# Fitting a nanobody to the helices of an acyl carrier protein

How do you grip a surface that is part oil and part acid? On this acyl carrier protein from Streptomycetaceae, helices present aromatic and aliphatic side chains right beside carboxylates. Covering the first kind releases water favorably, but covering the second is costly unless the binder offers a polar partner.

Target sequence: MTEQQLTAYLVEFIADILDLPPGEVGTDVPLEYLGVDSATALVLVTCLSEYLRREVRPVEVFDHPSVQELAEHLAGPVSEGAGAA

Starting nanobody: QVQLQESGGGLVQAGGSLRLSCAASGNISIVLLMGWYRQAPGKERELVAGINIPNIINYADSVKGRFTISRDNAKNTVYLQMNSLKPEDTAVYYCAVEAFVDILTNRYEMYWGQGTQVTVSS

Co-folded model of the target and the binder:
């Protein structure tokens, strides 16, 4: 999954759940400034896990709190999933 | 509790069309999926078409190009336009909605309609 594909997913998700035009979703703005609260973030984690077919944990969203940062993180290698050693 | 009301099923000749509707009502939280499943006698229930947040549409391969799913969020209604119907499309069609019961505990459930019979004669 590319960073570009993940950015598009996150923009569409935020636009859908907050009833905004996708062009109004800033990718470098903190998610809370867009109106994403903790409950919405938990829904996002659930949906991302299903979309990526792997576990995405709430801490991953918390530690990467913009569309740009989160997309970059999710597009990177999943080192913990590569063996959980 | 979510209540689903389906309509639009029936008997049609091969090559014909039907349009299914499903209205969701009750205490509806954030919806993860609205869609249609079907079950023919002696077969497992299978996804026909679904709309997942964020507007991701999926079709079973057997219906691609013939069926179109759409929704009207203002009415909490999902539609299935079924064109070029074949005898193998004969089944009970179930509306399905997957929605959160409790976001904080990450609990969500699938709600089902009572089903509507679609019969396609050759």
């Amino acid at each position: 999954m590319t960073e570009q594909q993940l950015t598009a997913y996150l923009v569409e998700f935020i636009a859908d759940i907050l009833d905004l035009p996708p062009g109004e979703v800033g990718t470098d703005v903190p998610l809370e400034y867009l109106g994403v609260d903790s409950a919405t973030a938990l829904v996002l984690v659930t949906c991302l896990s299903e979309y990526l077919r792997r576990e995405v944990r709430p801490v991953e969203v918390f530690d990467h709190p913009s569309v740009q940062e989160l997309a970059e993180h999710l597009a990177g290698p999943v080192s913990e999933g590569a063996g959980a050693a | 509790q979510v209540q689903l009301q389906e309509s639009g099923g029936g008997l049609v000749q091969a090559g014909g069309s039907l349009r299914l509707s499903c209205a969701a009502s009750g205490n509806i939280s954030i919806v993860l999926l609205m869609g249609w499943y079907r079950q023919a006698p002696g077969k497992e229930r299978e996804l026909v078409a679904g709309i997942n947040i964020p507007n991701i549409i999926n079709y079973a391969d057997s219906v691609k190009g013939r069926f179109t799913i759409s929704r009207d969020n203002a009415k909490n209604t999902v539609y299935l336009q079924m064109n070029s119907l074949k005898p193998e499309d004969t089944a009970v069609y179930y509306c399905a909605v997957e929605a959160f019961v409790d976001i904080l505990t990450n609990r969500y459930e699938m709600y089902w309609g009572q089903g509507t019979q679609v019969t396609v004669s050759s």

Nothing here has been made or tested, so every structure and outcome is a computed prediction. Residues are numbered sequentially along each chain, without an antibody numbering scheme. Each variant is compared with the template, the best design so far, and its edits carry forward only if it improves on that template.

## The binding loops and the helical face

Does the p.Ile56Val variant show enhanced predicted affinity over the template? The starting nanobody has no reliable pose, so Ile56, in CDR2, has no contacts we can assign.

Result: No, about comparable. Val56, one carbon smaller, rests against the target's Tyr9 and Tyr51, but this brings no clear gain.

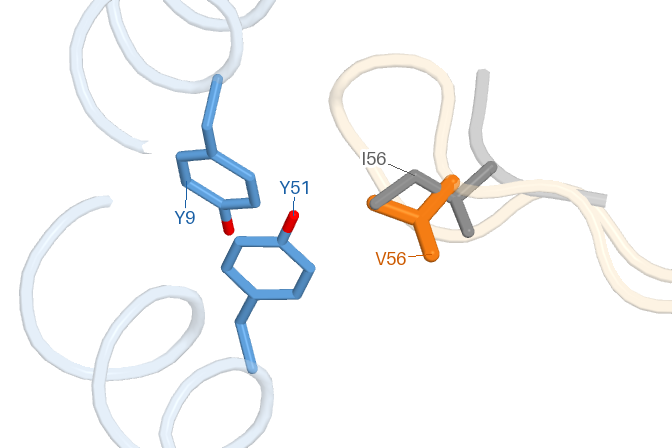
The p.Ile56Val edit beside target Tyr9 and Tyr51, with the old side chain gray, the new one orange and target residues blue. Here and below, any dashes link polar atoms that lie close in one sampled model; the description keeps to bonds found in a majority of the models.

Does p.Phe100Leu + p.Tyr108Leu raise predicted binding? Both edits replace CDR3 rings whose partners are still undefined.

Result: It doesn't; it lowers it. The variant also fails to settle on the target, leaving no contacts to explain the decline.

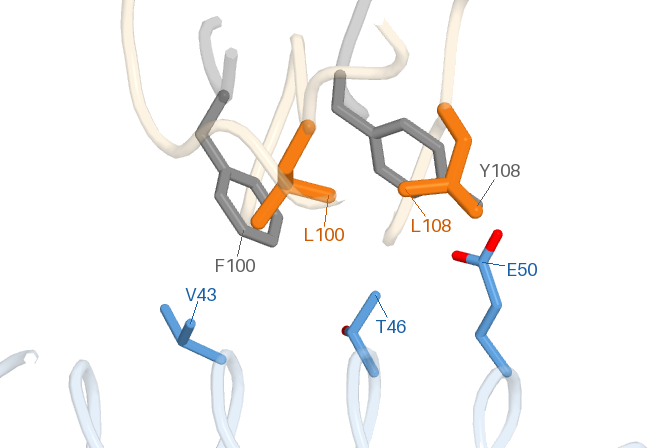
The p.Phe100Leu + p.Tyr108Leu edits near target Val43, Thr46 and Glu50.

Weaker or stronger in the model: the binder with p.Leu33Phe + p.Ile53Tyr? These edits put rings into CDR1 and CDR2, at positions with no established contacts.

Result: Far stronger, and this becomes the template. The binder's Tyr53 lies against target Phe13, Asp16 and Cys47, hydrogen-bonding to Asp16 and the backbone of Ile17. Phe33 finds no lasting partner. A ring with a polar tip plausibly suits this mixed patch, though the paired edits cannot be credited separately here.

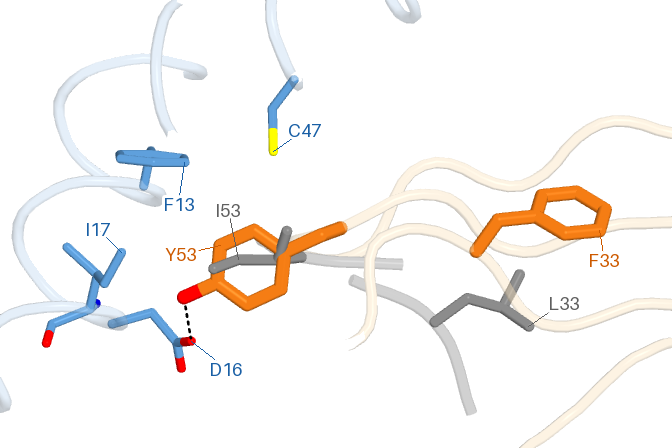
The p.Leu33Phe + p.Ile53Tyr edits with target Phe13, Asp16, Ile17 and Cys47.

## Around the target's Thr46 and Cys47

If we swap in p.Tyr108Arg, is the binder expected to hold on any differently? Its Tyr108 leans on target Thr46.

Result: Yes, it holds on better, and the template takes Arg108. The arginine still meets Thr46, while the binder's Leu32 loosens from that residue. The binder's Glu98 also no longer sits close to target Glu50, so relief of like-charge repulsion may explain the gain.

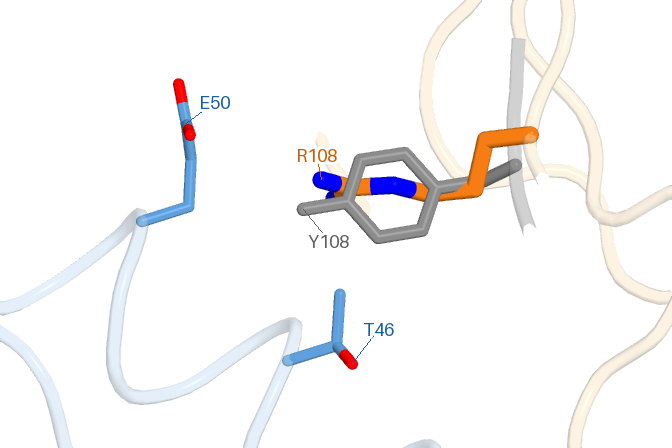
The p.Tyr108Arg edit near target Thr46 and Glu50.

Is predicted affinity enhanced by p.Leu32Val + p.Asn106Tyr? In CDR1, Leu32 grazes target Thr46 and Cys47; in CDR3, Asn106 brushes Thr46.

Result: No, greatly diminished. Val32 nestles against target Thr46, Cys47 and Glu50, and Tyr106 reaches Ala39 and Leu42. CDR2 gains contacts too, while the binder's Ile103 loses target Leu42. The added contacts do not account for so large a drop.

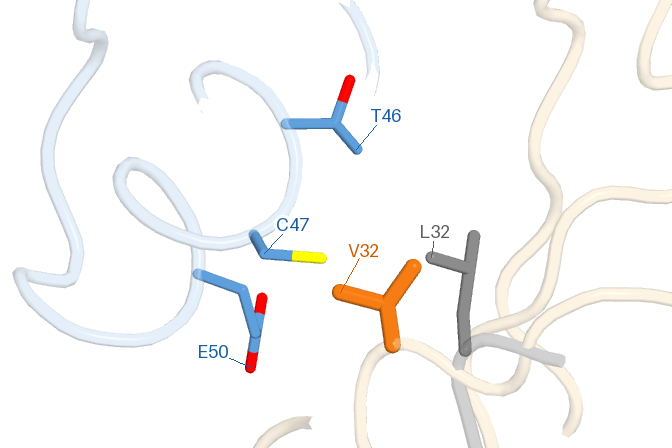
The p.Leu32Val edit with target Thr46, Cys47 and Glu50.

Does p.Tyr53Asp + p.Ile103Val raise modelled binding? The binder's Tyr53 covers target Phe13, Asp16, Ile17 and Cys47 and makes its hydrogen bonds, while Ile103 sits on target Ala39, Leu42 and Val43.

Result: It doesn't; it lowers it sharply. No dependable pose remains. Aspartate would remove the ring and bring negative charge toward target Asp16, a likely problem, although the shorter Val103 may contribute.

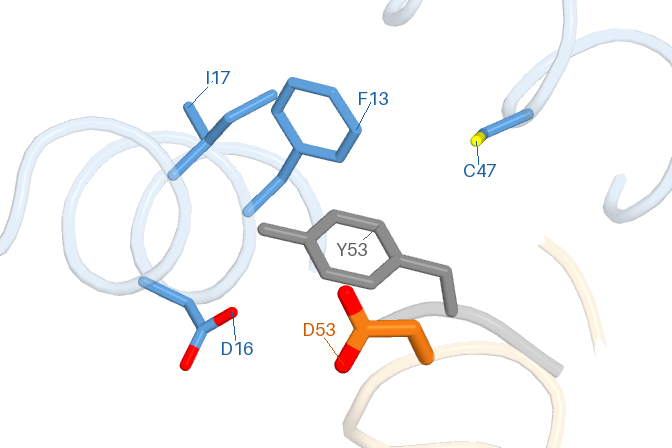
The p.Tyr53Asp edit, laid onto the earlier design's pose, with target Phe13, Asp16, Ile17 and Cys47.

Is the binder with p.Phe100Lys predicted to be weaker or stronger? Its Phe100 rests across target Val43 and Thr46.

Result: Much weaker. This one edit leaves the binder without a credible placement. Despite the acids nearby, this spot is largely nonpolar, and a flexible, charged chain probably cannot replace a broad ring there.

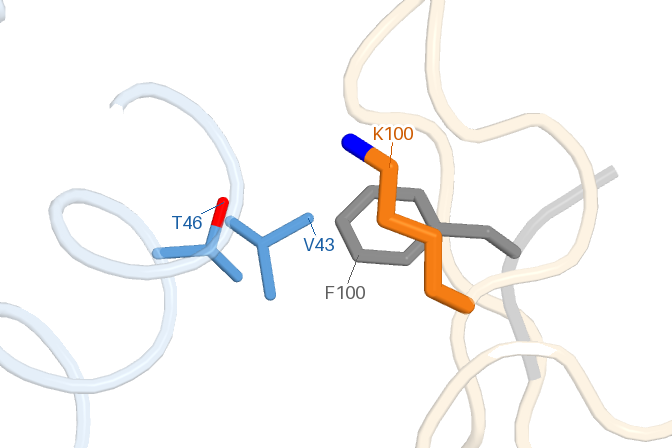
The p.Phe100Lys edit at target Val43 and Thr46.

## CDR2 and the loops on either side

With p.Leu32Ile + p.Tyr53Leu, does the modelled grip change? The binder's Leu32 skims target Thr46 and Cys47, and Tyr53 supplies both packing and hydrogen bonds around target Asp16.

Result: Yes, it loses hold badly. Ile32 only grazes target Cys47. Leu53 keeps the tyrosine's neighbors but has no hydroxyl for hydrogen bonding, a loss that a new salt bridge from binder Arg108 to target Glu50 apparently cannot offset.

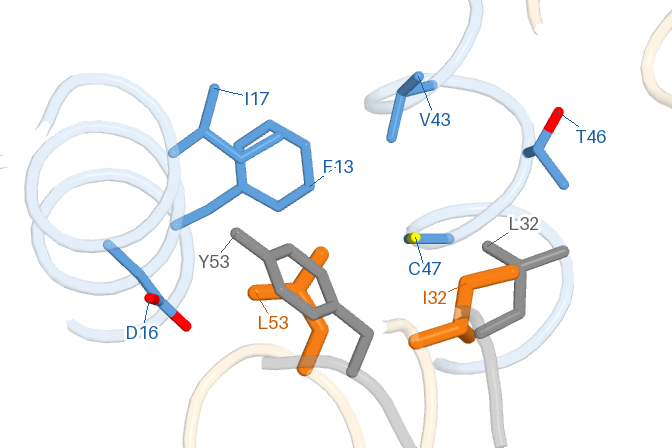
The p.Leu32Ile + p.Tyr53Leu edits with target Phe13, Asp16, Ile17 and Cys47.

Does the p.Asn106Val variant show enhanced computed affinity? The binder's Asn106 makes only glancing contact with target Thr46.

Result: No, comparable, so Asn106 stays. Val106 just reaches target Leu42 and Thr46, perhaps burying too little surface to matter in this template.

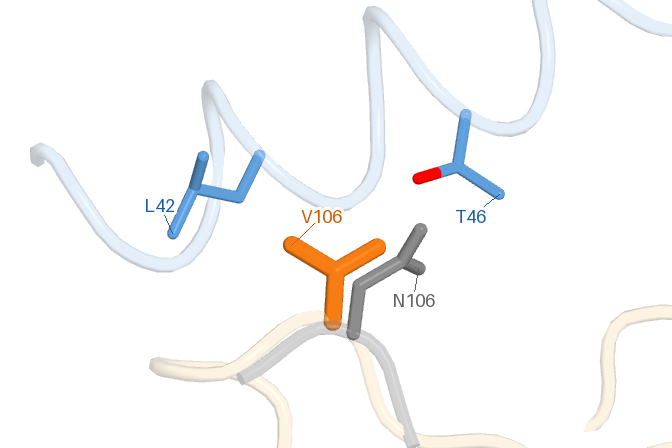
The p.Asn106Val edit near target Leu42 and Thr46.

Does p.Tyr53Leu alone raise predicted binding? It replaces the ring that touches target Phe13 and Cys47 and hydrogen-bonds to Asp16 and Ile17.

Result: It doesn't; it lowers it. Leu53 still meets target Phe13, Asp16 and Cys47, but the tyrosine's hydrogen bonds vanish and binder Phe100 slips off Thr46. The binder's Ile30 picks up target Ile17, and its Asn55 and Arg71 make polar contacts with Asp16, seemingly an incomplete substitute.

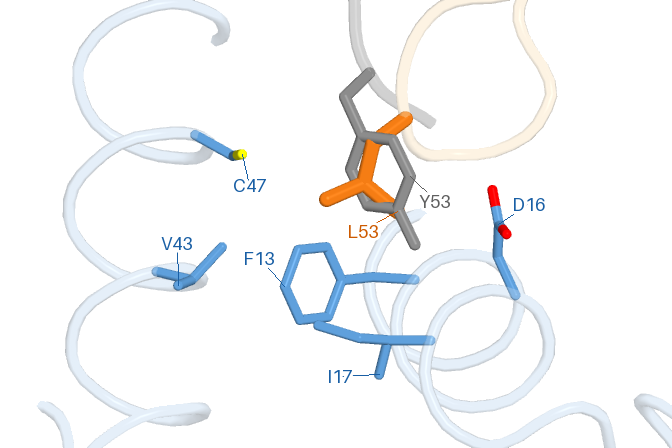
The p.Tyr53Leu edit with target Phe13, Asp16, Ile17 and Cys47.

Weaker or stronger, as computed: the binder with p.Asn52His + p.Pro54Ala? Its Asn52 lightly touches target Glu50, and Pro54 fits against Tyr9, Glu12 and Phe13.

Result: Far weaker, with no trustworthy pose. Proline offers a nonpolar surface and a rigid backbone, so losing it may unsettle CDR2. The bulkier histidine could also be responsible.

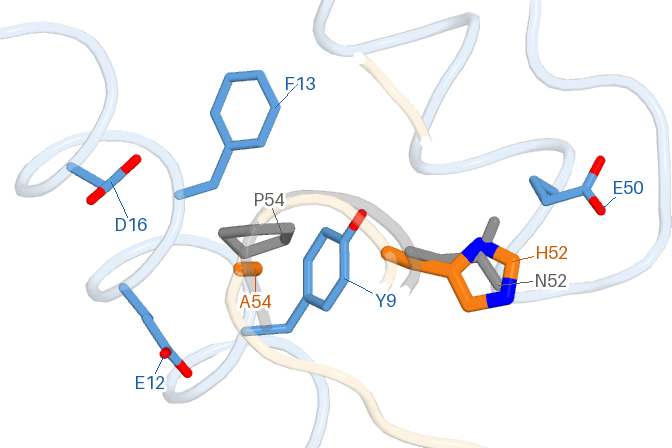
The p.Asn52His + p.Pro54Ala edits, laid onto the earlier design's pose, with target Tyr9, Glu12, Phe13 and Glu50.

If we swap in p.Tyr53Leu + p.Ile56Val, does the predicted hold differ? The binder's Tyr53 occupies the patch around target Phe13 and Asp16, and Ile56 touches target Tyr9 and Tyr51.

Result: Yes, it loses hold. Leu53 retains only Phe13 and Asp16, and Val56 has no consistent contact. The binder's Ile30, Asn55 and Arg71 step in as before. The decline resembles that of p.Tyr53Leu alone, suggesting that the missing tyrosine is the main cost.

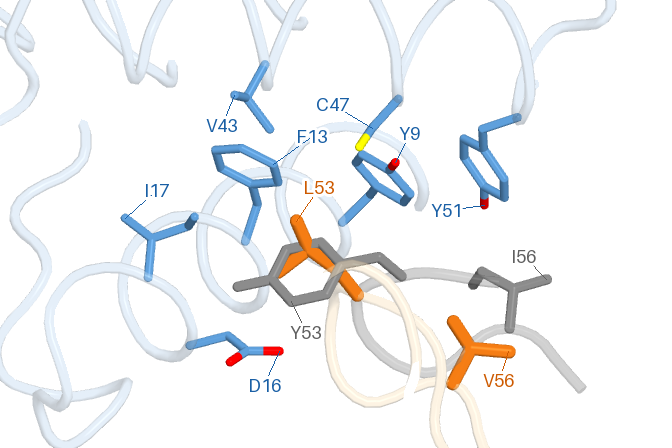
The p.Tyr53Leu + p.Ile56Val edits with target Tyr9, Phe13, Asp16 and Tyr51.

Does p.Tyr53Ile enhance predicted affinity? It returns the starting residue in place of the tyrosine that spans target Phe13, Asp16, Ile17 and Cys47.

Result: No, it is greatly diminished. Ile53 loses target Cys47 and the hydrogen bonds, and binder Ile56 parts from target Tyr51. New polar contacts from the binder's Asn55 and Arg108 do not rescue it. This isolates Tyr53 as important, probably for both its reach and its hydroxyl.

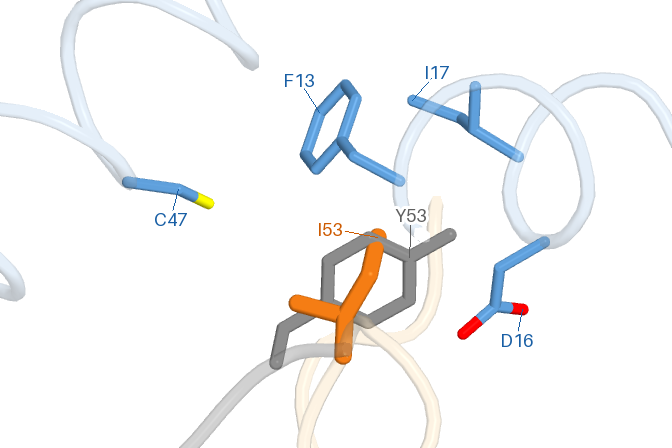
The p.Tyr53Ile edit with target Phe13, Asp16, Ile17 and Cys47.

Does p.Leu32Ile + p.Ile56Val raise computed binding? The binder's Leu32 brushes target Thr46 and Cys47, while Ile56 lies against target Tyr9 and Tyr51.

Result: It does, and both edits join the template. Ile32 now sits firmly on Cys47, and Val56 keeps both target tyrosines. A closer nonpolar fit may be the reason, though neither edit is tested alone in this background. Each appeared earlier in a weaker variant that lacked Tyr53.

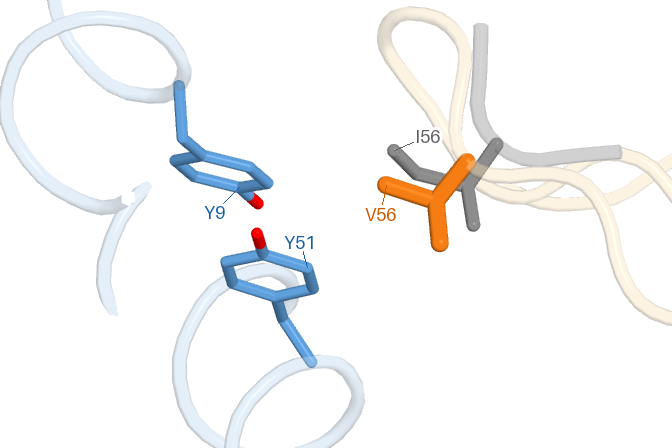
The p.Ile56Val edit between target Tyr9 and Tyr51.

## CDR3 along the target's Ala39 to Thr46

Is the binder with p.Phe100Ile + p.Asn106Val expected to be weaker or stronger? Its Phe100 covers target Val43 and Thr46, and Asn106 grazes Thr46.

Result: Much weaker. Ile100 reaches only Val43, and Val106 settles on target Leu42. CDR2 gains contacts, but binder Glu98 approaches target Glu50, and the salt bridge from framework Lys75 to target Asp16 breaks. The whole binder may be sitting less favorably.

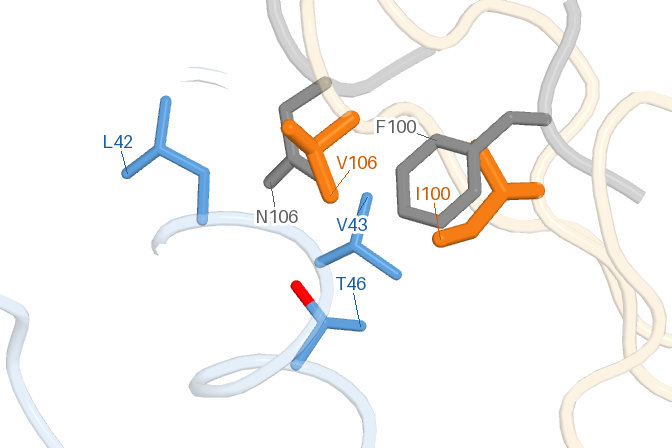
The p.Phe100Ile + p.Asn106Val edits with target Leu42, Val43 and Thr46.

With p.Phe100Ile + p.Leu104Glu, does the binder's modelled hold change? Its Phe100 spans target Val43 and Thr46, while Leu104 skirts Ala39 and Leu42.

Result: Yes, it loses much of its hold. Ile100 again misses Thr46, and Glu104 finds no stable partner. Binder Glu98 again nears target Glu50, and the Lys75 bridge is lost. Either the smaller side chain or the extra acid could be to blame.

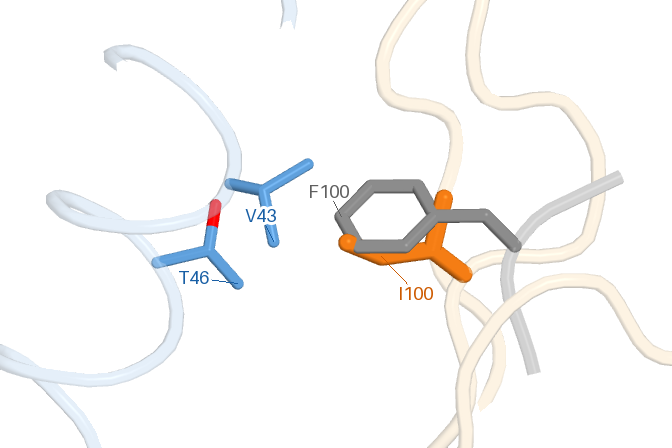
The p.Phe100Ile edit at target Val43 and Thr46.

Does p.Asn106Val alone enhance predicted affinity, now that the template carries Ile32 and Val56? Asn106 still only brushes target Thr46.

Result: No, it is greatly diminished. Val106 presses against target Leu42, and although CDR1 and CDR2 gain some contacts, binder Tyr53 loses its packing against Asp16 and Ile17 and its hydrogen bond to the Ile17 backbone. An edit that was neutral earlier seems, in this background, to shift the binder at its anchor's expense.

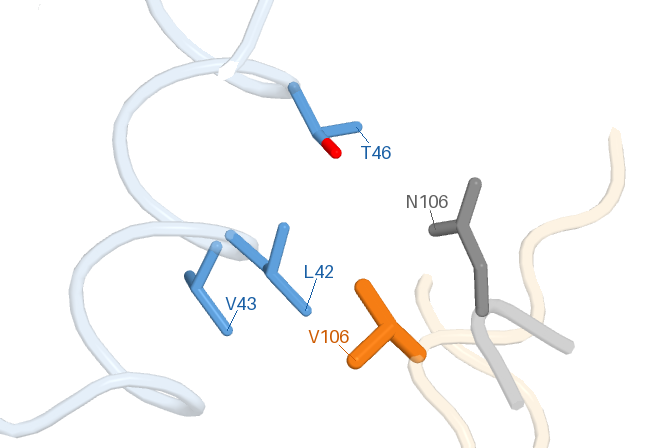
The p.Asn106Val edit with target Leu42, Val43 and Thr46.

Does p.Leu104Glu + p.Asn106Val raise predicted binding? The binder's Leu104 lightly meets target Ala39 and Leu42, and Asn106 skims Thr46.

Result: It doesn't; it lowers it steeply. Glu104 makes no lasting contact, and Val106 again takes up Leu42. The binder's Tyr53 leaves target Ile17, Ile103 leaves Val43, and Lys75 releases Asp16. Since p.Asn106Val alone causes a large drop, the glutamate's share is unclear.

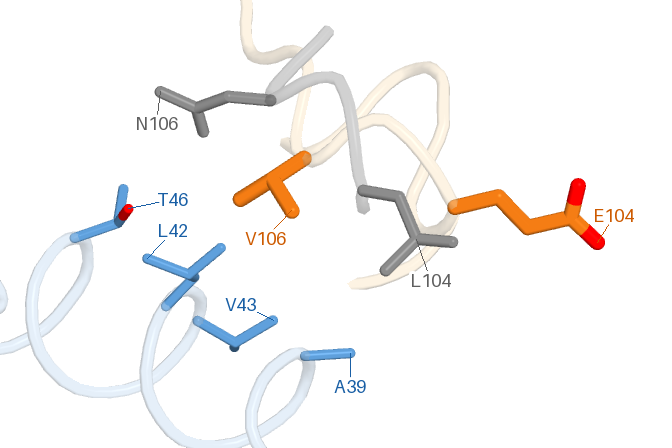
The p.Leu104Glu + p.Asn106Val edits with target Ala39, Leu42, Val43 and Thr46.

## What the target asks of a binder

The best design carries p.Leu32Ile + p.Leu33Phe + p.Ile53Tyr + p.Ile56Val + p.Tyr108Arg. It is predicted to bind far better than the start, with moderate confidence in the interface.

Final nanobody: QVQLQESGGGLVQAGGSLRLSCAASGNISIVIFMGWYRQAPGKERELVAGINYPNVINYADSVKGRFTISRDNAKNTVYLQMNSLKPEDTAVYYCAVEAFVDILTNRREMYWGQGTQVTVSS

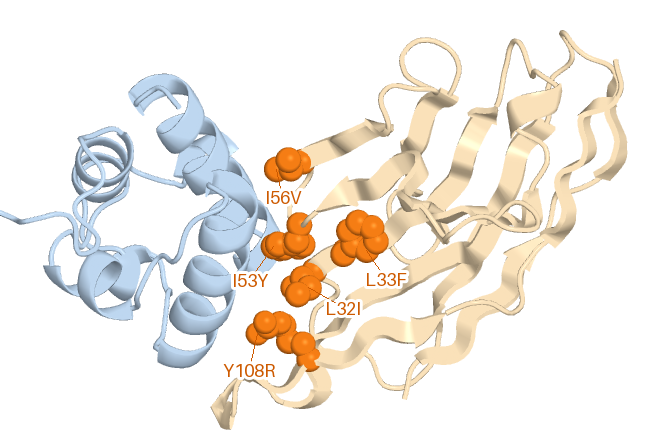
The whole final complex, with the target pale blue, the binder pale orange and side chains that differ from the start as orange spheres.

The predictions most clearly favor tyrosine at binder position 53, its ring against target Phe13 and Cys47, with hydrogen bonds to Asp16 and the Ile17 backbone. Compact nonpolar residues surround it: Pro54 on target Tyr9, Glu12 and Phe13, Val56 on Tyr9 and Tyr51, and Ile32 on Cys47.

Along the target's Ala39, Val43 and Thr46, the models favor hydrophobic cover from the binder's Phe100, Ile103 and Ile30. Positive charge fits at the margins, with Arg108 by target Thr46 and Lys75 paired with target Asp16.

The predictions argue against aliphatic residues at binder position 53, lysine at 100 and, in the final background, valine at 106. Acids at 53 or 104 and smaller side chains at 54, 100 or 103 also look unpromising, though these appear only in paired edits. Extra contacts at the edge are a poor bargain when they disturb the tyrosine.